The target is a single-stranded DNA-binding protein from Aerococcaceae, possibly just one domain of it.

Target sequence: MNQVMFVGRIVRPIELKNLSDNSRVCNNVLAVRRRNKSKSGDADFIPFVAWNQTADLIKRYCQKGQQVALSGKMRSRSYDDKDGKTRYTIECIVDEVTLVSTRSKADQDQEILEEILETIQ

Starting binder sequence: SSESSEAEQEEVMDRMADQFPEAQAEFEEKMEENGDDEDADDRYAEEFADKMDEIMDKIIEEFQDS

Folding the sequences together gives this model.
Amino acid sequence: MNQVMFVGRIVRPIELKNLSDNSRVCNNVLAVRRRNKSKSGDADFIPFVAWNQTADLIKRYCQKGQQVALSGKMRSRSYDDKDGKTRYTIECIVDEVTLVSTRSKADQDQEILEEILETIQ
Amino acid sequence: SSESSEAEQEEVMDRMADQFPEAQAEFEEKMEENGDDEDADDRYAEEFADKMDEIMDKIIEEFQDS
């Protein structure tokens, strides 16, 4: 079984790309904060790729800086570079995305509105 | 077809794997050089994602040219 879930923040503006007829892709990086902060290692950076309908949803509902929950499968690949050295990559192939309820601009606007209403009699 | 689409996805991921490690190494080097600056971390993470985006753009162009 290969299944992972991350909660983190999208680091770059989201772009949706067309590979071919009906094949769409979105790739970005998720910044996942570590539970125990240190001076030099506050976050892990998880590259992710989403395809087709999942990519559409990310483009439609997510933006840079937004905290999201991603679930998917980790893909690890090894290859030999030109010098014959073995190298490894890891990427998350996203199965599902969920928005995490945090203090958003909408929540800030609602809080401001509530303050205004309490002041106005 | 569905079979063709999955084969395309697999090839794209393989090409990403060929080019991604160079971008990751550059990112890790910059993070190490500036490990005390949290604002720099955000900038370098975005640069890393920019490089991944450029790699994906190149791969897509190769698919559309072939």
């Amino acid at each position: 079984m290969n299944q992972v879930m991350f909660v983190g923040r999208i680091v770059r503006p989201i772009e949706l790309k067309n590979l071919s007829d009906n094949s769409r892709v979105c790739n970005n990086v998720l910044a996942v904060r570590r539970r125990n902060k240190s001076k030099s290692g506050d976050a892990d950076f998880i590259p992710f790729v989403a395809w087709n309908q999942t990519a559409d949803l990310i483009k439609r509902y997510c933006q840079k800086g937004q905290q999201v929950a991603l679930s998917g499968k980790m893909r690890s690949r090894s290859y030999d570079d030109k010098d014959g050295k073995t190298r490894y990559t890891i990427e998350c192939i996203v199965d599902e995305v969920t928005l995490v309820s945090t203090r958003s601009k909408a929540d800030q606007d609602q809080e401001i509105l509530e303050e205004i209403l309490e002041t106005i009699q | 077809s569905s079979e063709s689409s999955e084969a395309e996805q697999e090839e794209v991921m393989d090409r990403m794997a060929d080019q991604f490690p160079e971008a990751q190494a550059e990112f890790e080097e910059k993070m190490e050089e500036n490990g005390d600056d949290e604002d720099a971390d955000d900038r370098y993470a975005e640069e890393f994602a920019d490089k991944m985006d450029e790699i994906m753009d190149k791969i897509i162009e190769e698919f559309q040219d072939s």

All structures and binding outcomes here are computed predictions, not measurements.

The first design changes the binder's first helix with V12K and D14E. V12 rests against the target's L19 and W51, and D14 forms salt bridges with the target's R75 and R77. The substitutions are predicted to reduce affinity sharply, so the starting sequence remains the working design. No reliable bound structure emerges. A charged lysine against a hydrophobic patch is the likelier culprit, since D14E preserves charge.

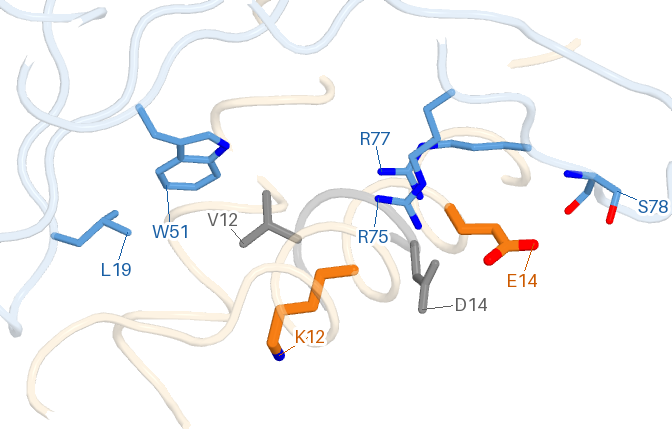
V12K and D14E near target L19, W51, R75 and R77, with old side chains gray, new ones orange and target residues blue. Throughout, dashed lines are the polar contacts of just the one model drawn; the text goes by what most predictions agree on, which may be fewer bonds.

Next come A17K, where alanine touches the target's R77, and M56Q, where methionine lies on the target's V25 and N27. This variant is expected to lose much of its affinity, and its position on the target is uncertain. Lysine may be repelled by the arginine, while glutamine offers the valine less nonpolar surface.

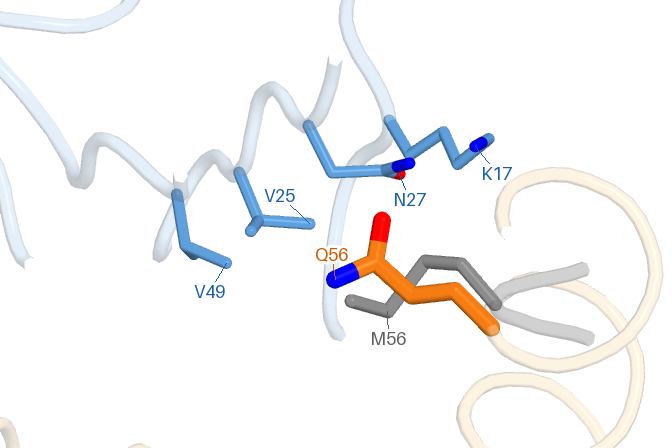
M56Q with target K17, V25, N27 and V49.

F20N replaces a ring that covers the target's P47, T89 and E91, and D57I removes a salt bridge to the target's K17. If both are introduced, the predicted verdict for binding is impairment. N20 hydrogen-bonds to target E91 and I57 leans on target K17, but these contacts probably cannot repay the lost aromatic packing and charge pairing.

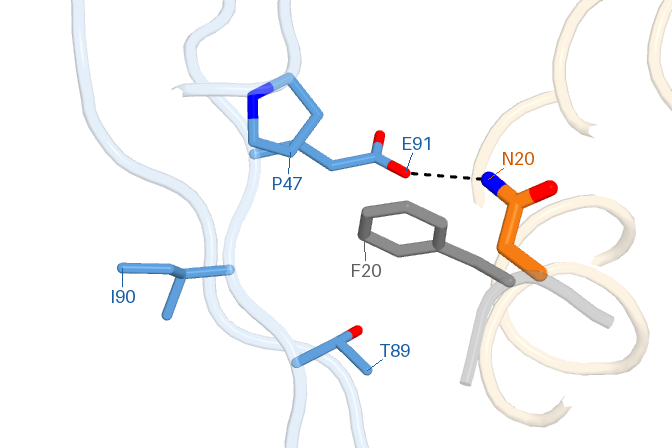
F20N with target P47, T89, I90 and E91.

The next design combines M13Q, A17L and D53S. On the target, M13 contacts V49, W51, R75 and I93, and A17 only R77. D53 pairs with target R12 and K17 but lies near the like-charged E15. The substitutions enhance predicted affinity, and all three enter the working design.

L17 now spreads across the target's R75, R77, T89, I90 and E91. Q13 hydrogen-bonds to target W51 while still touching I93, and S53 hydrogen-bonds to target K17. Fuller packing and relief of charge repulsion are both plausible contributors.

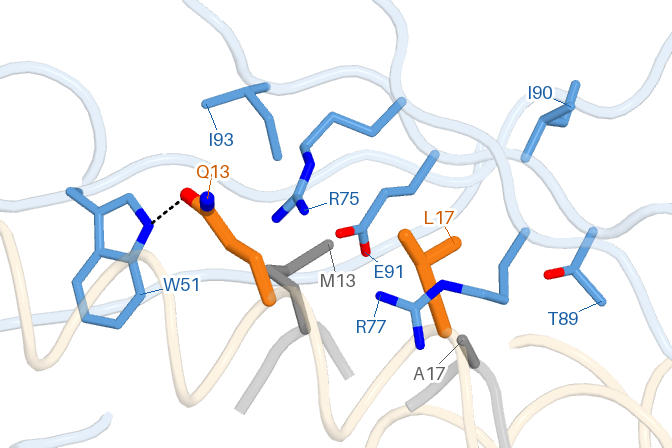
M13Q and A17L with target W51, R75, R77, T89, E91 and I93.

S5E alters a residue that grazes the target's S23 and N52, and F48M replaces a ring seated on the target's V29 and P47. The variant is expected to lose affinity. E5 stays peripheral, while M48 keeps the valine contact but loses the proline. A flexible chain probably covers this patch less well than a flat ring.

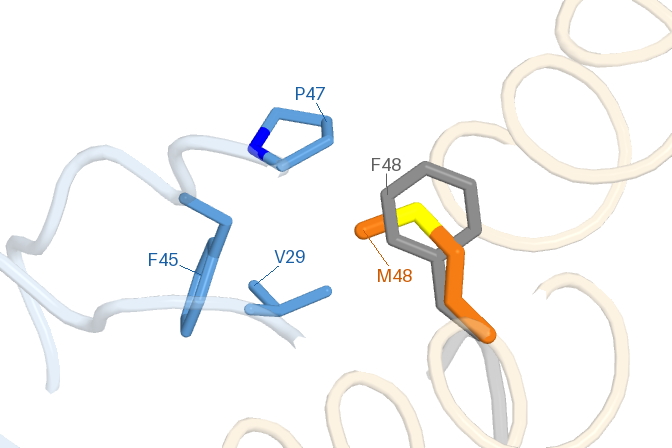
F48M with target V29, F45 and P47.

Q9E changes a residue lying against the target's W51, and D41S one with no lasting target contact. With both introduced, the modelled verdict is improvement, and the pair is carried forward. E9 stays on the tryptophan and adds a hydrogen bond to target N52, while the binder's Q13 also settles against the ring. These contacts may help, though an indirect effect of S41, still without a partner, cannot be excluded.

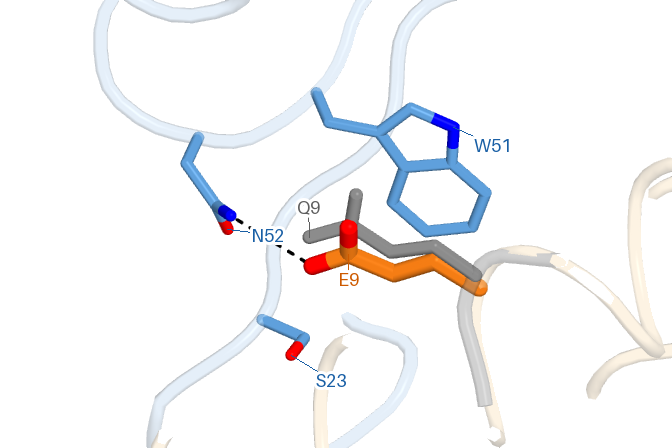
Q9E with target S23, W51 and N52.

D18V and D50A remove salt bridges to the target's R77 and R12, respectively. Alongside them, Q24M replaces a residue that touches target T89 and hydrogen-bonds to the backbone of Y88. The substitutions lower predicted affinity. V18 and A50 still touch their arginines, and M24 lies on target P47 and T89. Nonpolar contact seems a poor exchange for these polar interactions.

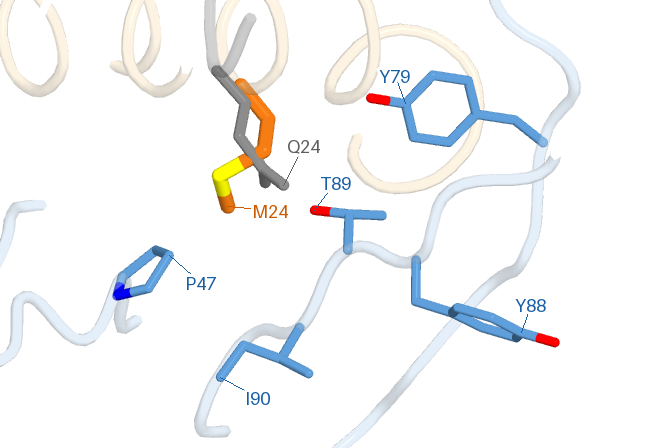
Q24M with target P47, Y88 and T89.

E9K reverses the charge of the residue contacting the target's W51 and N52, and P21G removes a proline resting on the target's Y79 and T89. This variant is predicted to gain affinity and becomes the working design.

K9 keeps the tryptophan contact but loses the hydrogen bond to target N52, so that bond appears dispensable. G21 makes a backbone hydrogen bond to target Y79. Proline within a helix interrupts its hydrogen bonding, and removing it may let the helix sit more comfortably, although neither change is tested alone.

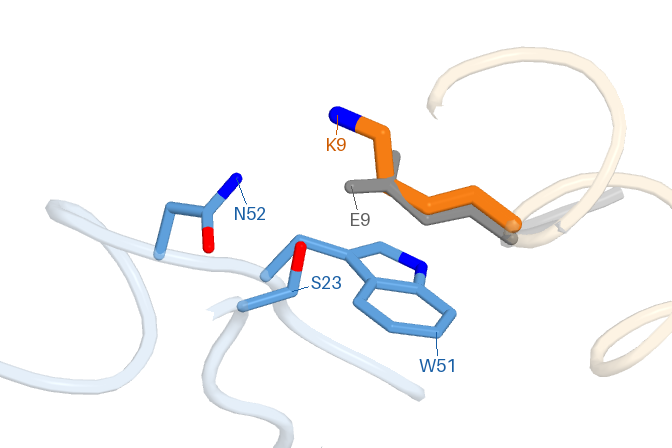
E9K with target S23, W51 and N52.

D18V returns, again removing the bridge to target R77, now with M52R. M52 touches the target's P47 and has a backbone hydrogen bond to its N27. The computed verdict is severe impairment. R52 gains a salt bridge to target E91, but V18 makes only glancing contacts, and the binder's F20 leaves target P47 and T89. The arginine may disturb the packing nearby, showing how a new salt bridge can come at a cost.

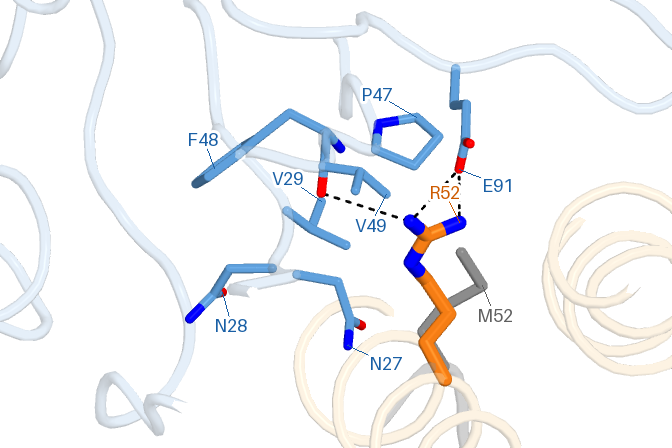
M52R with target N27, V29, P47 and E91.

Q24R replaces the glutamine that contacts the target's Y88 backbone and T89. E46D shortens a side chain that lies along target R12 and pairs with K64. The substitutions greatly reduce predicted affinity, leaving no dependable model of the complex. Arginine may fit the glutamine's site poorly, or aspartate may fall short of the lysine.

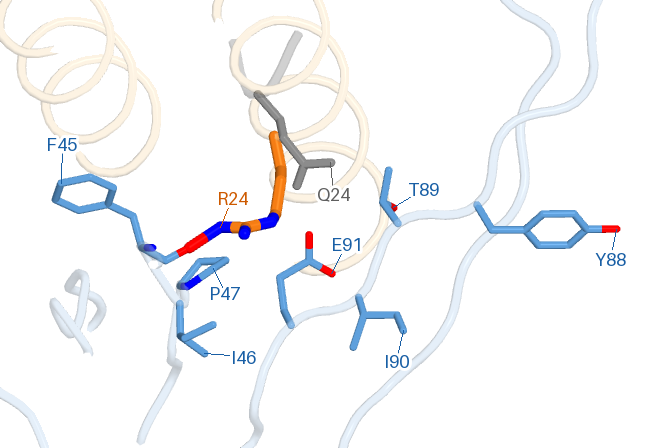
Q24R with target P47, Y88, T89 and E91.

S5H changes a residue at the fringe of the target's D21 and S23, while A49E enlarges one tucked against the target's R12 and V29. The variant is expected to lose a great deal of affinity, and no binding mode is clearly defined. Glutamate beside an arginine sounds attractive, but this site probably lacks room for a large, charged group.

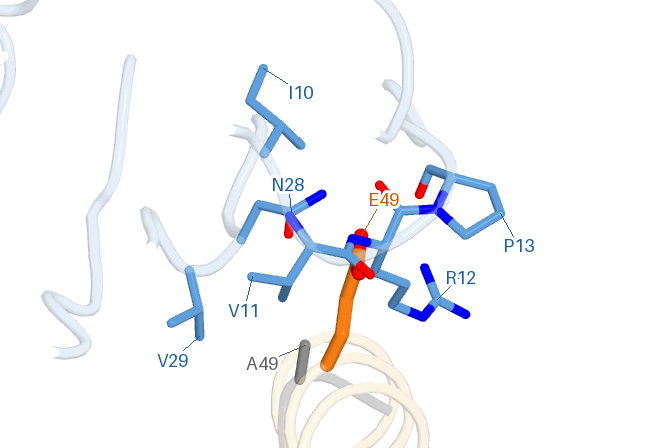
A49E, laid onto the earlier design's pose, with target V11, R12, P13 and V29.

K9R changes a residue lying on the target's W51, and Q13L replaces one that hydrogen-bonds to that tryptophan and touches target I93. The predicted verdict is impairment. R9 retains its contact, while L13 touches target R75 and I93 but cannot make the hydrogen bond. That loss may matter, as may the binder's L17 slipping off target E91.

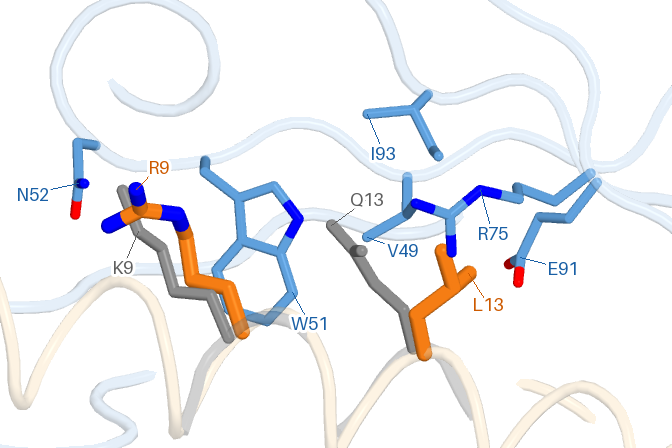
Q13L and K9R with target W51, N52, R75 and I93.

V12I slightly enlarges a side chain on the target's W51, and E22F changes one that only brushes the target's Y79. The substitutions are predicted to be roughly neutral for affinity and are not retained. Both new residues make much the same contacts as the old ones, which probably explains the tie.

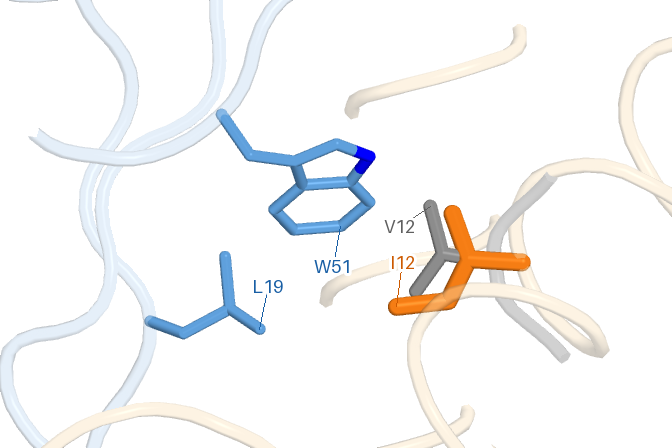
V12I with target L19 and W51.

D18P removes the salt bridge to the target's R77, and F27W enlarges a ring resting on the target's F45. The variant is predicted to lose affinity heavily. W27 keeps its partner, but P18 scarcely reaches target Y79, and the binder's F20 loses target P47 and T89. Proline may distort the first helix as well as forfeiting the charge pair.

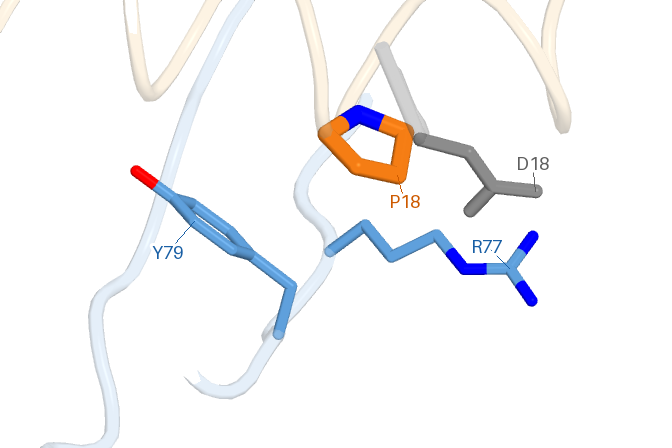
D18P with target R77 and Y79.

Another design combines D14M, F20L and Q64A. On the target, D14 pairs with R75, F20 covers P47 and T89, and Q64 just skims S20. The modelled verdict is strong impairment. M14 touches target R77, L20 keeps only the proline contact, and A64 remains marginal. The binder's E10 takes over the bridge to target R75, but several packing contacts elsewhere disappear. As with F20N, losing the ring is a plausible cause.

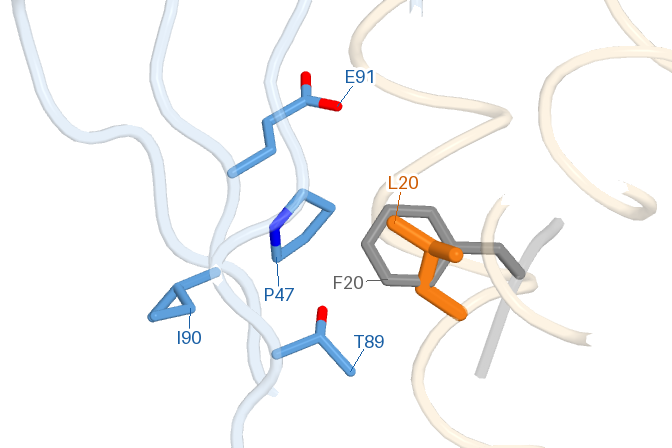
F20L with target P47, T89, I90 and E91.

L17A removes the leucine spanning the target's R75 to R77 and T89 to E91. It comes with A25M and E32R, whose original residues lightly touch target Y79 and K39, respectively. The substitutions reduce predicted affinity. A17 reaches only target R77, while M25 and R32 add no firm contact. This supports the inference that leucine contributed to the earlier gain.

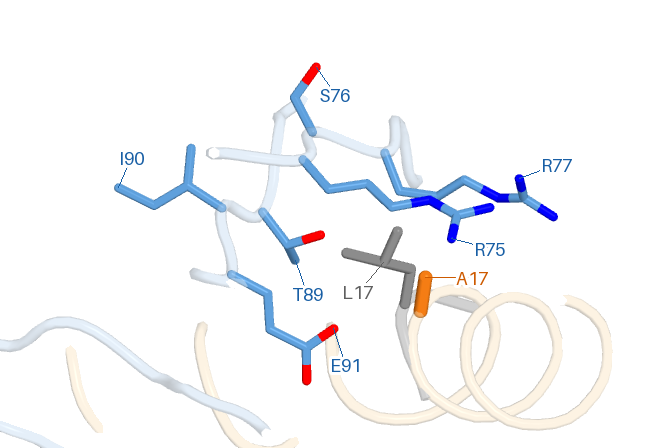
L17A with target R75, S76, R77, T89, I90 and E91.

D14R reverses the charge paired with the target's R75, and M56I replaces the methionine on the target's V25, N27 and V49. The variant is expected to lose affinity. R14 finds no stable partner, I56 touches target K17 and N27 but neither valine, and the binder's L17 loses target T89 and I90. Charge repulsion and isoleucine's shorter reach could both contribute.

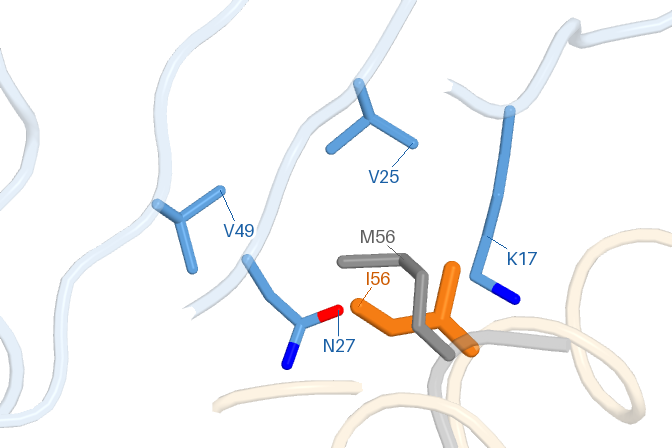
M56I with target K17, V25, N27 and V49.

E10Y, V12L and D36A are introduced together. E10 grazes the target's R75, V12 rests on its W51, and D36, in the binder's loop, shares a backbone hydrogen bond with target K39. The predicted verdict is severe impairment. Y10 and L12 keep similar contacts, while A36 loses the hydrogen bond and the binder's F20 leaves target P47. The loop may shift, but these modest differences do not fully explain so large a drop.

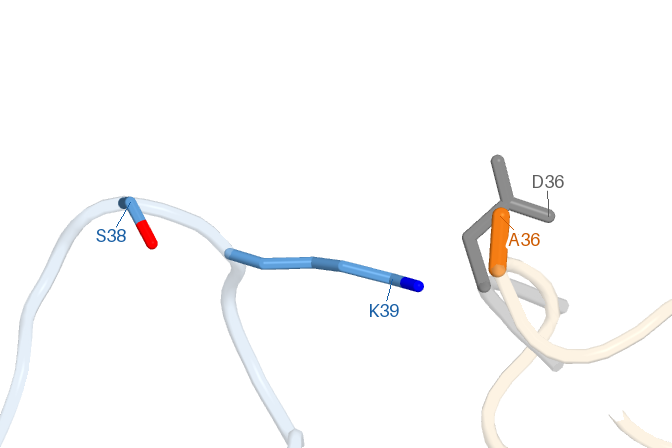
D36A with target S38 and K39.

Q13Y replaces the glutamine contacting the target's W51 and I93, and M31Y the methionine on the target's F45. The substitutions sharply reduce predicted affinity. Yet Y13 keeps the hydrogen bond to the tryptophan and packs more widely, and Y31 stays on target F45 while hydrogen-bonding to the backbone of target G41 and A43. The contacts do not account for the loss, although the bulky rings may introduce strain.

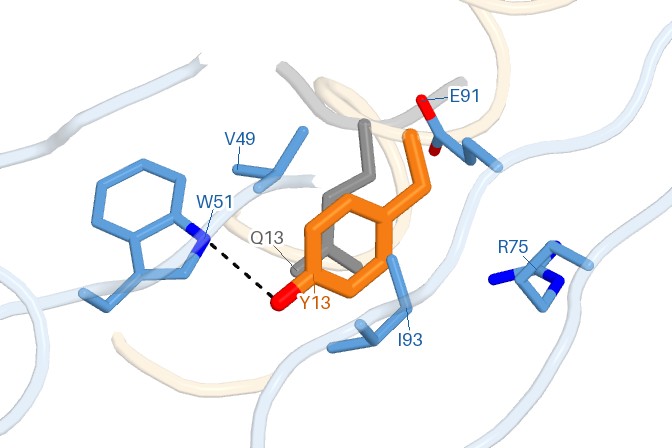
Q13Y with target V49, W51, R75 and I93.

The best design overall is the one reached with E9K and P21G. It differs from the start by Q9K, M13Q, A17L, P21G, D41S and D53S, and is predicted to bind far better, with a confidently modelled interface.

Final binder sequence: SSESSEAEKEEVQDRMLDQFGEAQAEFEEKMEENGDDEDASDRYAEEFADKMSEIMDKIIEEFQDS

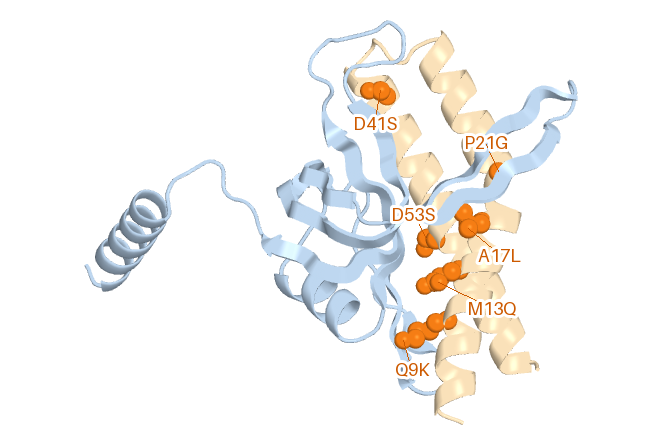
The final complex, with the target pale blue, the binder pale orange and side chains that differ from the start as orange spheres.

The predictions favor a binder that lays nonpolar side chains across the target's strands, though each preference is inferred from combined changes. On the first helix, leucine at 17 fills the space between target R77 and T89, and phenylalanine at 20 covers target P47 and T89. Around target W51, valine or isoleucine suits position 12 and glutamine suits 13, while position 9 accepts either charge. F27 and M31 cover target F45. On the second helix, F48, a small A49, M52 and M56 cover the target's V25, V29, P47 and V49.

Around this packing, the predictions favor acids at binder positions 14, 18, 46, 50 and 57, facing the target's R75, R77, K64, R12 and K17, respectively. Neutral polar residues suit position 24, by the target's Y88 backbone, and position 53, near the target's acidic E15. They disfavor proline within the first helix, new charges at the packed positions 12, 17, 49 and 52, smaller replacements for F20 and F48, and bulky rings at 13 and 31 together.